# Designing a nanobody against a DUF1659 protein

A tyrosine on a beta strand, able to offer both an aromatic face and hydrogen bonds, marks this site on a DUF1659 domain-containing protein from Bacillaceae. No experiment stands behind the structures or outcomes here; all are computed.

Target: MAISNPFDTNVQLVFDAGVDGEGKPVFKKRTYSNFKTDSTPDQIYQVAQALSSLNNLPLYSVQRVDKHEIVE

Starting nanobody: QVQLQESGGGLVQAGDSLRLSCAASGRTSGIFYVGWFRQAPGKEREFVAGINWITGSTHYADFVKGRFTISRDNVKNTVYLQMNSLKPEDTAVYYCAAYEPSPYNPDYIGYVYWGQGTQVTVSS

The two are predicted to dock like this:
């Protein structure tokens, strides 16, 4: 019977960087590692808001990326 | 699916004003940005103005020079393009389009939803 064990959690902040000369929206991404694998959405969002205050771009989205080990 | 429907085009004299509307319906929760584009006969489609669906921030092509204003009614899911001081060179079919980013690559999807267009004709 297989079990999924989380071992790594990264958080990706996606910032609104305006538009180019052809009207296409432009985004910038920043990836932050070393989140606890049991972090809650509220905890992640609080940290993301604090990190986003370090630049002037509006925060568009906060994304969580988890890695899991599948074991017997 | 998002459906976009333009309205408000017509024939006017130079110096007149028109207000275009773009009504969005369907699954609009994924829209990030709405832009107005125009295409005159024999020319490439060009960006006119756009509005961030979330923040309300606006952007304008250089040729607009303060003559056009884009706005949004959040209740009606409608975007407006107020066009003042119209010139014969503003004659074109005007299209609204909605940009929906991918969660993994926001640049990948692009302007996916387009209206059918509304004709604006400005006579001298």
């Amino acid at each position: 019977m297989a079990i999924s064990n989380p071992f790594d959690t990264n958080v990706q902040l996606v910032f609104d960087a305006g538009v180019d000369g052809e009207g296409k929206p432009v985004f910038k991404k920043r990836t932050y590692s070393n989140f606890k694998t049991d972090s809650t959405p509220d905890q992640i969002y609080q940290v993301a808001q604090a990190l986003s205050s370090l630049n002037n771009l509006p925060l568009y989205s906060v994304q969580r990326v988890d890695k899991h080990e599948i074991v017997e | 699916q998002v459906q976009l429907q333009e309205s408000g085009g017509g024939l006017v004299q130079a110096g007149d004003s028109l207000r275009l509307s773009c009504a969005a319906s369907g699954r609009t929760s994924g829209i990030f940005y709405v832009g107005w584009f125009r295409q005159a006969p024999g020319k490439e489609r060009e960006f006119v103005a756009g509005i961030n669906w979330i923040t309300g921030s606006t952007h304008y092509a250089d040729f607009v020079k303060g003559r056009f204003t884009i706005s949004r009614d959040n209740v009606k899911n409608t975007v407006y393009l107020q066009m003042n001081s119209l010139k014969p060179e503003d004659t074109a079919v005007y299209y609204c389009a909605a940009y929906e980013p991918s969660p993994y690559n926001p640049d990948y999807i692009g302007y996916v939803y387009w209206g059918q267009g509304t004709q604006v004709t400005v006579s001298s």

Numbering is sequential along each chain. Mutations are always in the nanobody, and each design is compared with its parent, the best design so far.

## Design 1

Problem: Is Y33F+I109T predicted to be enhancing, neutral or detrimental for affinity?

Solution: Enhancing, and this becomes the parent. Without its hydroxyl, the CDR1 ring still rests on target V19 and P25, nonpolar partners that plausibly suit phenylalanine. CDR3 position 109 makes no lasting contact either way, but nearby D107 gains backbone hydrogen bonds with target K24 and F27. Neither mutation can take sole credit.

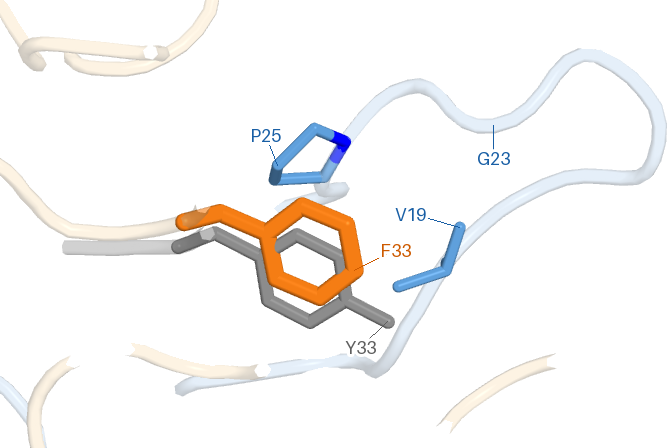
Y33F beside target V19, G23 and P25, with the old side chain gray, the new one orange and target residues blue. Each close-up shows one of several predicted models, with close polar atoms joined by dashes; the description keeps to bonds found in a majority of the models.

## Design 2

Problem: What is the predicted effect of F33M+Y99K on binding?

Solution: Strongly negative, so the parent stays. F33 lay against target V19 and P25, and Y99 in CDR3 against target K24 and P25. The variant cannot be placed reliably, so its contacts are unknown. Replacing both rings around the proline with flexible chains may remove an anchor.

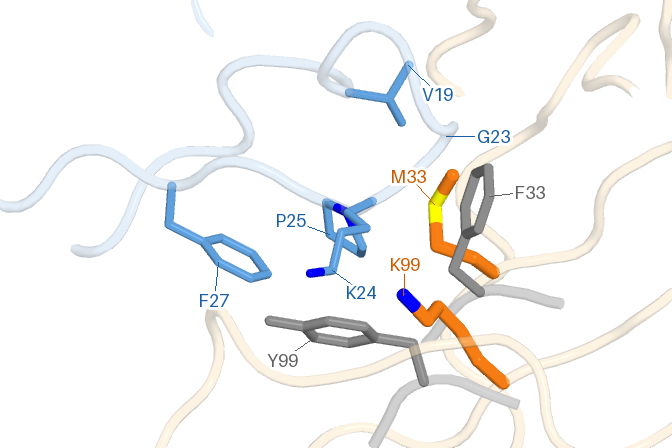
F33M+Y99K with target V19, G23, K24, P25 and F27.

## Design 3

Problem: Does predicted binding rise after Y99L+Y111R?

Solution: No, it falls sharply, and both are discarded. These CDR3 tyrosines touched target P25, and Y111 also hydrogen-bonded to the backbone of target G23. Again no dependable binding position emerges. Leucine and arginine may be poor substitutes for aromatic faces against proline.

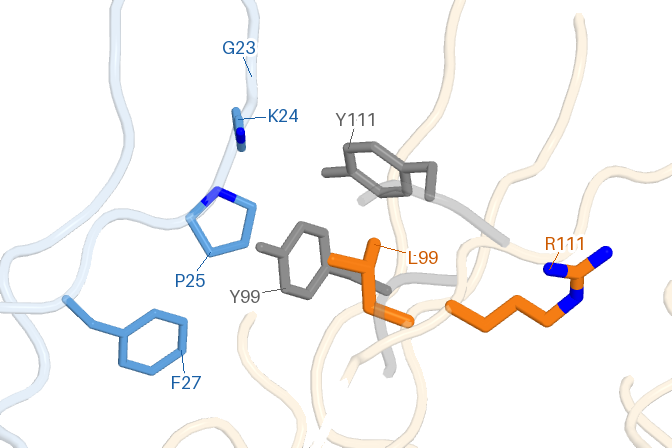
Y99L+Y111R laid onto the parent's pose, with target G23, K24, P25 and F27.

## Design 4

Problem: What is the computed verdict on S57T+D107E?

Solution: Neutral, so the parent stays. CDR2 position 57 has no regular partner before or after. Glutamate at 107 keeps the backbone bond to target K24 and forms a salt bridge with target K29, but gives up aspartate's contacts with target F27. Gain and loss may cancel.

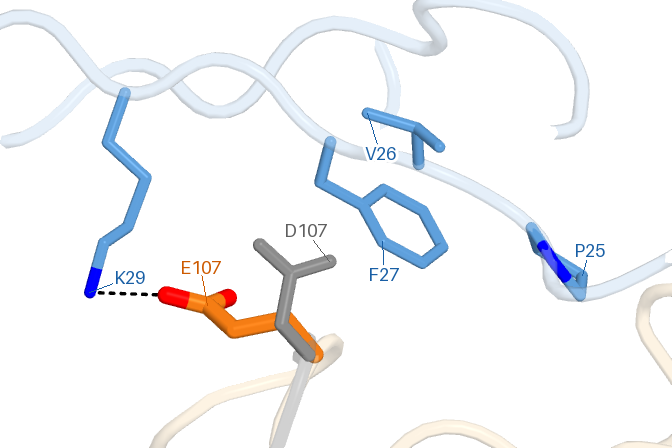
D107E with target P25, V26, F27 and K29.

## Design 5

Problem: How does P101S+G110T classify for predicted affinity?

Solution: Enhancing, and both CDR3 mutations carry forward. P101 leaned on target F27 and Y60, whereas serine only grazes Y60; position 110 stays out of contact. The pose shifts: N52 in CDR2 settles against target D16 and Y60, and framework F47 trades target E22 for V19. Hydrogen bonds to target Q63 and K29 disappear. Altered loop flexibility may permit a better overall fit.

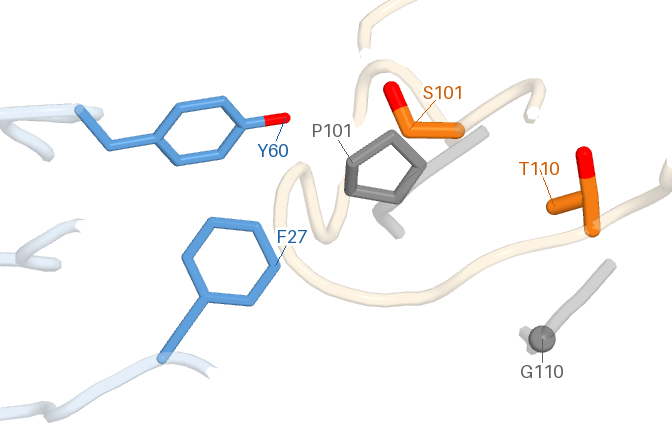
P101S+G110T with target F27 and Y60.

## Design 6

Problem: What effect is S57T+D107E predicted to have on this parent?

Solution: Negative, so neither is kept. D107 now bridges to target K29 while touching V14 and F27; glutamate retains only the bridge. T57 loses serine's faint contact with target D16 and P58. The pose moves, restoring the bonds to target Q63 and K29 but pulling N52 and I54 off target Y60. The same pair can fare differently once its surroundings change.

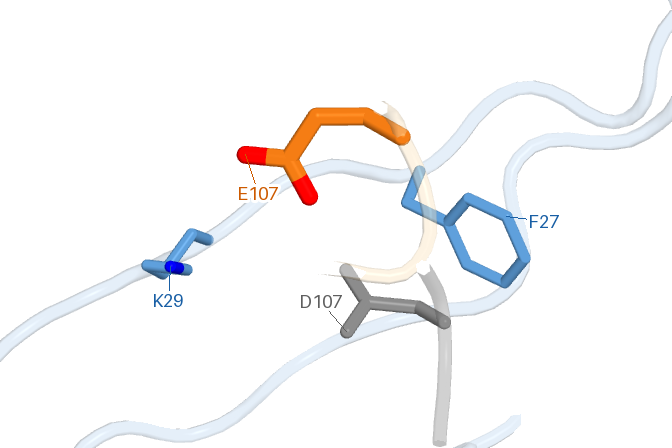
D107E with target F27 and K29, the old binder laid onto the new pose.

## Design 7

Problem: Is binding expected to rise after F33S+S57R?

Solution: No, it drops steeply, and the parent stands. Serine is probably too small to cover target V19 and P25 as F33 did. Arginine adds bulk where S57 skimmed target D16 and P58. No trustworthy pose is found, so there is no evidence of a salt bridge to D16.

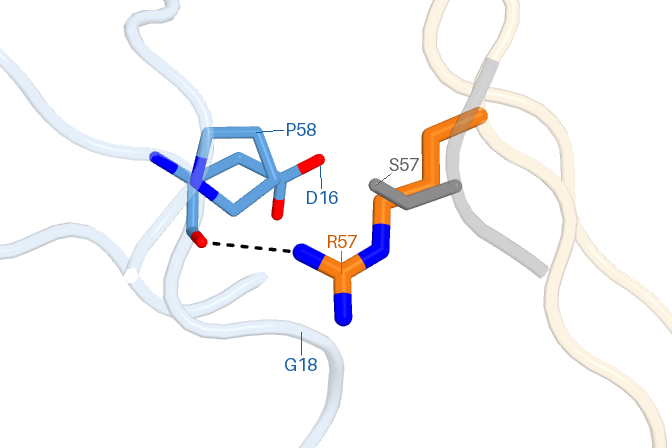
S57R with target D16, G18 and P58.

## Design 8

Problem: What is the predicted verdict on S102D?

Solution: Beneficial, giving a new parent. Neither side chain at this CDR3 position holds a target contact. Neighbouring P103 regains its backbone hydrogen bond to target Q63, while N52 stops pressing against target D16. The gain belongs to this lone mutation and probably comes indirectly, through loop shape or charge.

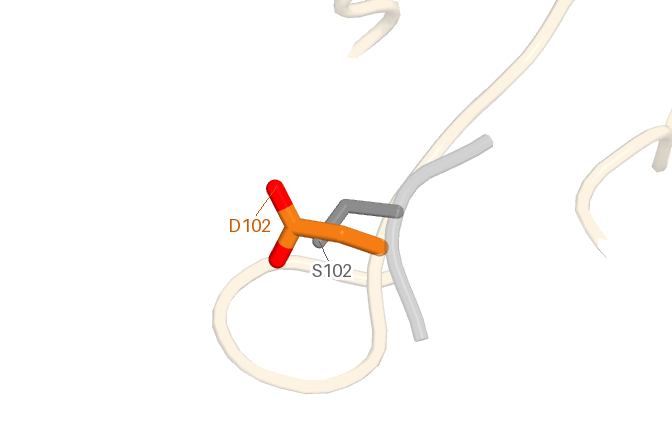
S102D, with no target residue close enough to draw.

## Design 9

Problem: Is G30S+D107E+Y108V computed to be enhancing, neutral or detrimental?

Solution: Strongly detrimental, and all are dropped. Positions 30 in CDR1 and 108 in CDR3 lack steady partners throughout. E107 keeps the bridge to target K29 but leaves V14 and F27. In a shifted pose, D102 and P106 gain contact with target Y60 as N52 and I54 lose it, perhaps a poor exchange.

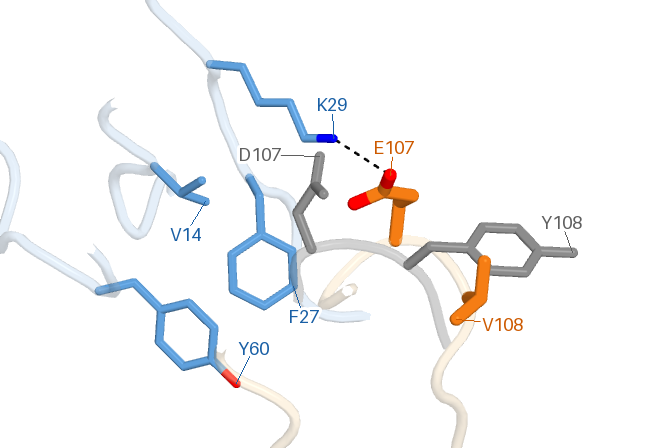
D107E+Y108V with target V14, F27, K29 and Y60.

## Design 10

Problem: What is the modelled effect of D107E+V112D on binding?

Solution: Very negative, leaving the parent in place. Glutamate again holds target K29 without aspartate's fit against V14 and F27. Position 112 has no steady target contact, though a charge there might unsettle the base of CDR3. Either mutation could be responsible.

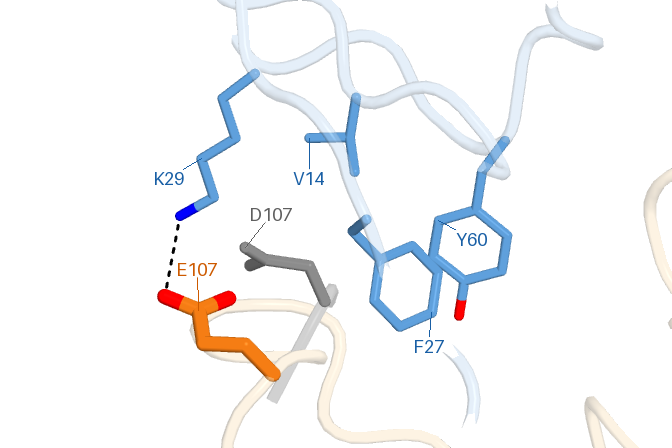
D107E with target V14, F27, K29 and Y60.

## Design 11

Problem: Does computed binding rise after Y104S+Y111F+V112D?

Solution: No, it falls heavily, and none is retained. Within CDR3, S104 loses tyrosine's light touch on target Q63, F111 begins to brush target G23, and position 112 remains unengaged. Y99 gains target K24, but N52 leaves target Y60, and P106 loses both its backbone bond to Y60 and its contact with target S61. These indirect losses may explain the fall.

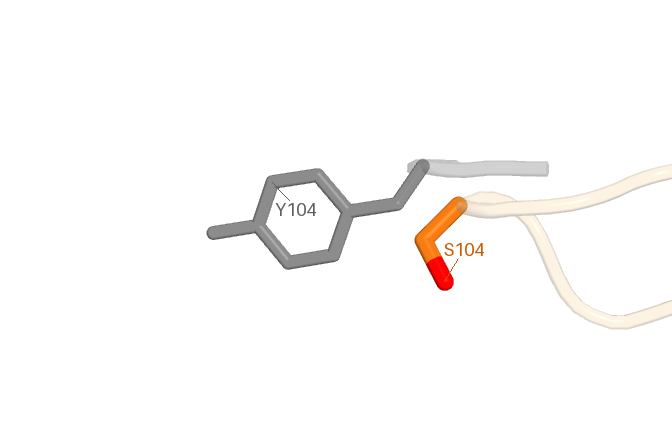
Y104S, with no target residue near enough to show.

## Design 12

Problem: What verdict do the predictions give F33Y+Y108E?

Solution: Strongly detrimental, so the parent stays. Y33 covers target V19 and P25 just as phenylalanine did, and position 108 still has no partner. Elsewhere, N52 loses target Y60 and D107 loses target V14. The hydroxyl or the added charge may be costly, but the mutated residues' own contacts do not explain the result.

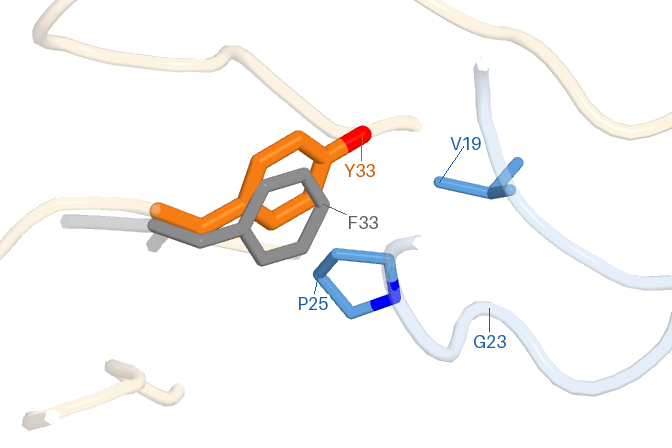
F33Y with target V19, G23 and P25.

## Design 13

Problem: How does W53L+S57T+Y108V classify for expected affinity?

Solution: Enhancing, and all three enter the parent. S57 by now hydrogen-bonds to target D16; threonine keeps that bond and adds contact with target P58, plausibly through its methyl group. Positions 53 in CDR2 and 108 remain uninvolved, while P106 gains packing against target Y60. S57T and Y108V both appeared in weaker designs, so their partners and the pose seem to matter.

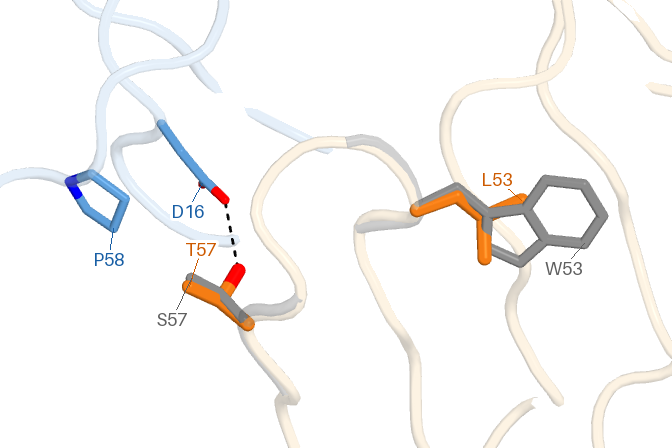
S57T+W53L with target D16 and P58.

## Design 14

Problem: What is the expected effect of F33Y+T57S+S101P on binding?

Solution: Strongly negative, and these reversions are set aside. Contacts at 33 and 101 look unchanged, while S57 keeps its bond to target D16 but loses P58. Framework F37 reaches target G23, yet P106 loses its hold on target Y60 and S61. Proline may constrain CDR3 unhelpfully, though it is not tested alone.

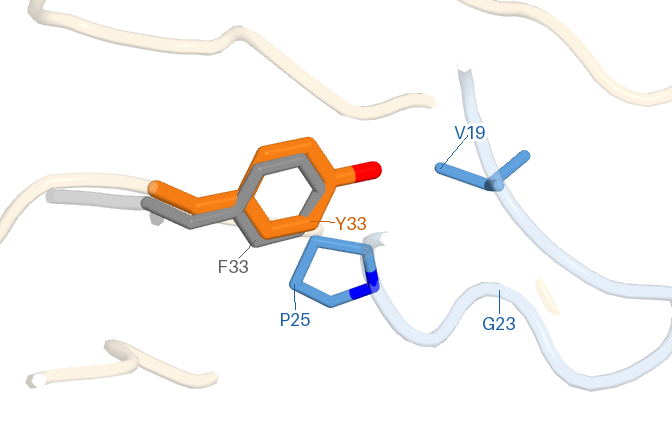
F33Y beside target V19, G23 and P25.

## Design 15

Problem: Does modelled binding rise after F32Y+T55L+P103F?

Solution: No, it falls, and the parent stays. In CDR1, Y32 preserves the contacts with target P25, F27 and Y60. In CDR2, leucine lacks T55's hydroxyl, losing the hydrogen bond to target D16, and also leaves target P58. The backbone bond to target Q63 passes from position 103 to Y104, and P106 leaves target S61. A greasy side chain against D16 is a plausible cost.

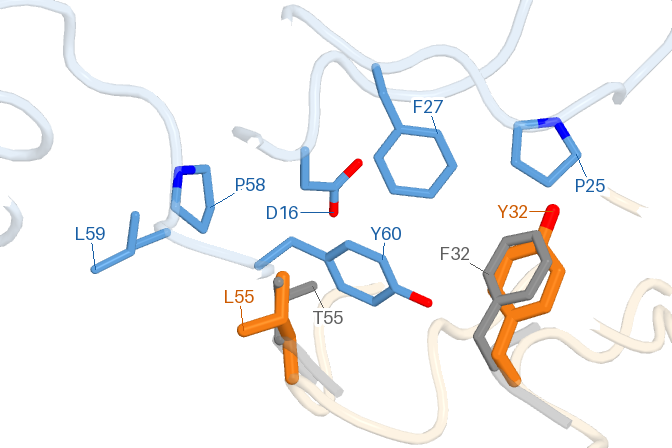
T55L+F32Y with target D16, P25, F27, P58, L59 and Y60.

## Design 16

Problem: What is the modelled verdict on T58P+D107E?

Solution: Strongly detrimental, so neither is adopted. Binder position 58 has no steady contact, but proline could distort CDR2, where T55 loses packing against target D16. E107 keeps target K29 and swaps F27 for a backbone bond to K24. Y99 and Y111 gain contacts at target K24 and G23, while P106 loses target S61 and its bond to Y60.

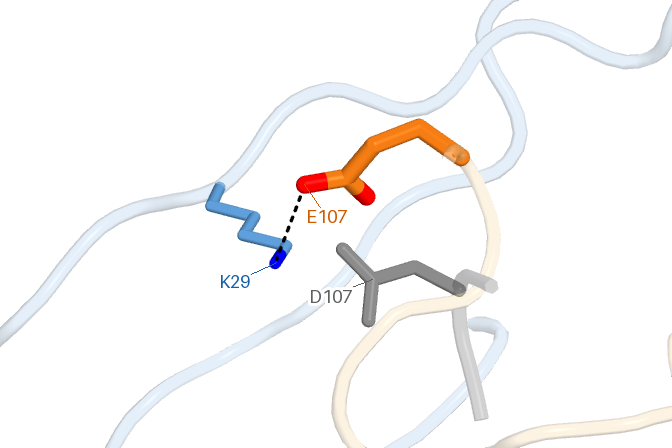
D107E with target K29, the old binder laid onto the new pose.

## Design 17

Problem: Is Y99M+Y104L+D107M predicted to be enhancing, neutral or detrimental?

Solution: Strongly detrimental, and the parent remains. M99 keeps target P25 and adds K24, while L104 no longer grazes target Q63. M107 touches target V14, F27 and K29 but cannot form a salt bridge. T109 and Y111 gain contacts, yet N52 and P106 lose target Y60. Extra packing apparently cannot make up for these losses.

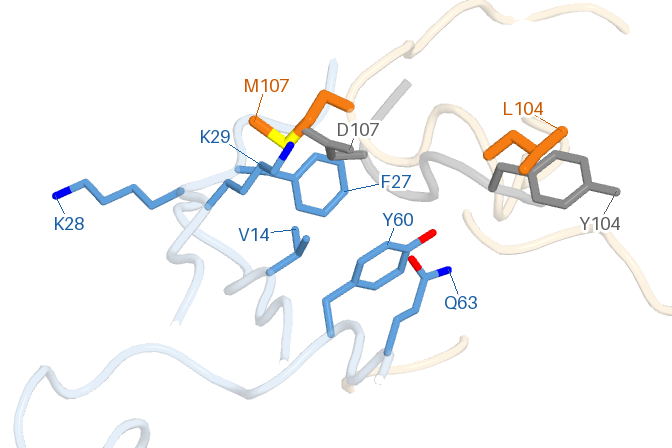
D107M+Y104L with target V14, F27, K28, K29, Y60 and Q63.

## What the target wants

Design 13 is the best overall, carrying Y33F+W53L+S57T+P101S+S102D+Y108V+I109T+G110T. It is predicted to bind far better than the start, with moderate confidence in its interface.

Final nanobody: QVQLQESGGGLVQAGDSLRLSCAASGRTSGIFFVGWFRQAPGKEREFVAGINLITGTTHYADFVKGRFTISRDNVKNTVYLQMNSLKPEDTAVYYCAAYESDPYNPDVTTYVYWGQGTQVTVSS

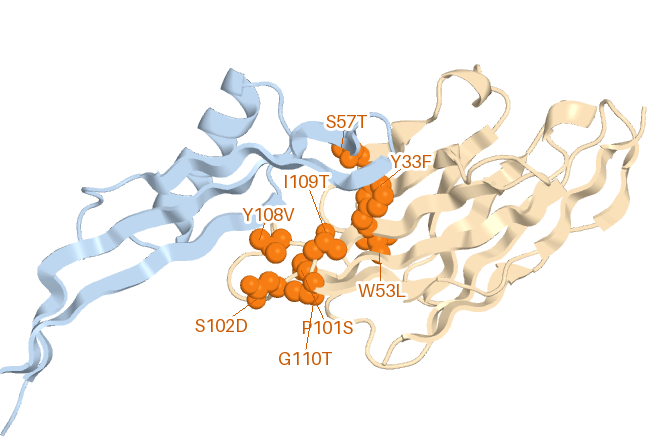
The final complex, with the target pale blue, the binder pale orange and side chains that differ from the start as orange spheres.

The predictions favor aromatic cover for the target's nonpolar surface: F32 against P25, F27 and Y60, F33 against V19 and P25, and Y99 against P25. Framework F47 and CDR2 H59 extend this cover to target E22, G23, G18 and V19.

Target D16 appears to want compact hydrogen-bond donors, supplied by N52, T55 and T57, with both threonines also touching target P58. Target Y60 is surrounded by F32, N52, I54, T55 and P106, while the backbone at P106 and P103 bonds to target Y60 and Q63 respectively. At 107, the predictions favor aspartate, which pairs with target K29 while resting against F27.

Because most mutations come in groups, the cautions are inferences. The predictions argue against removing the rings around target P25, restoring the hydroxyl at 33, lengthening or neutralizing D107, and placing aspartate at 112. They also favor keeping CDR2 and P106 seated on target Y60, since new contacts elsewhere repeatedly fail to compensate when that grip loosens.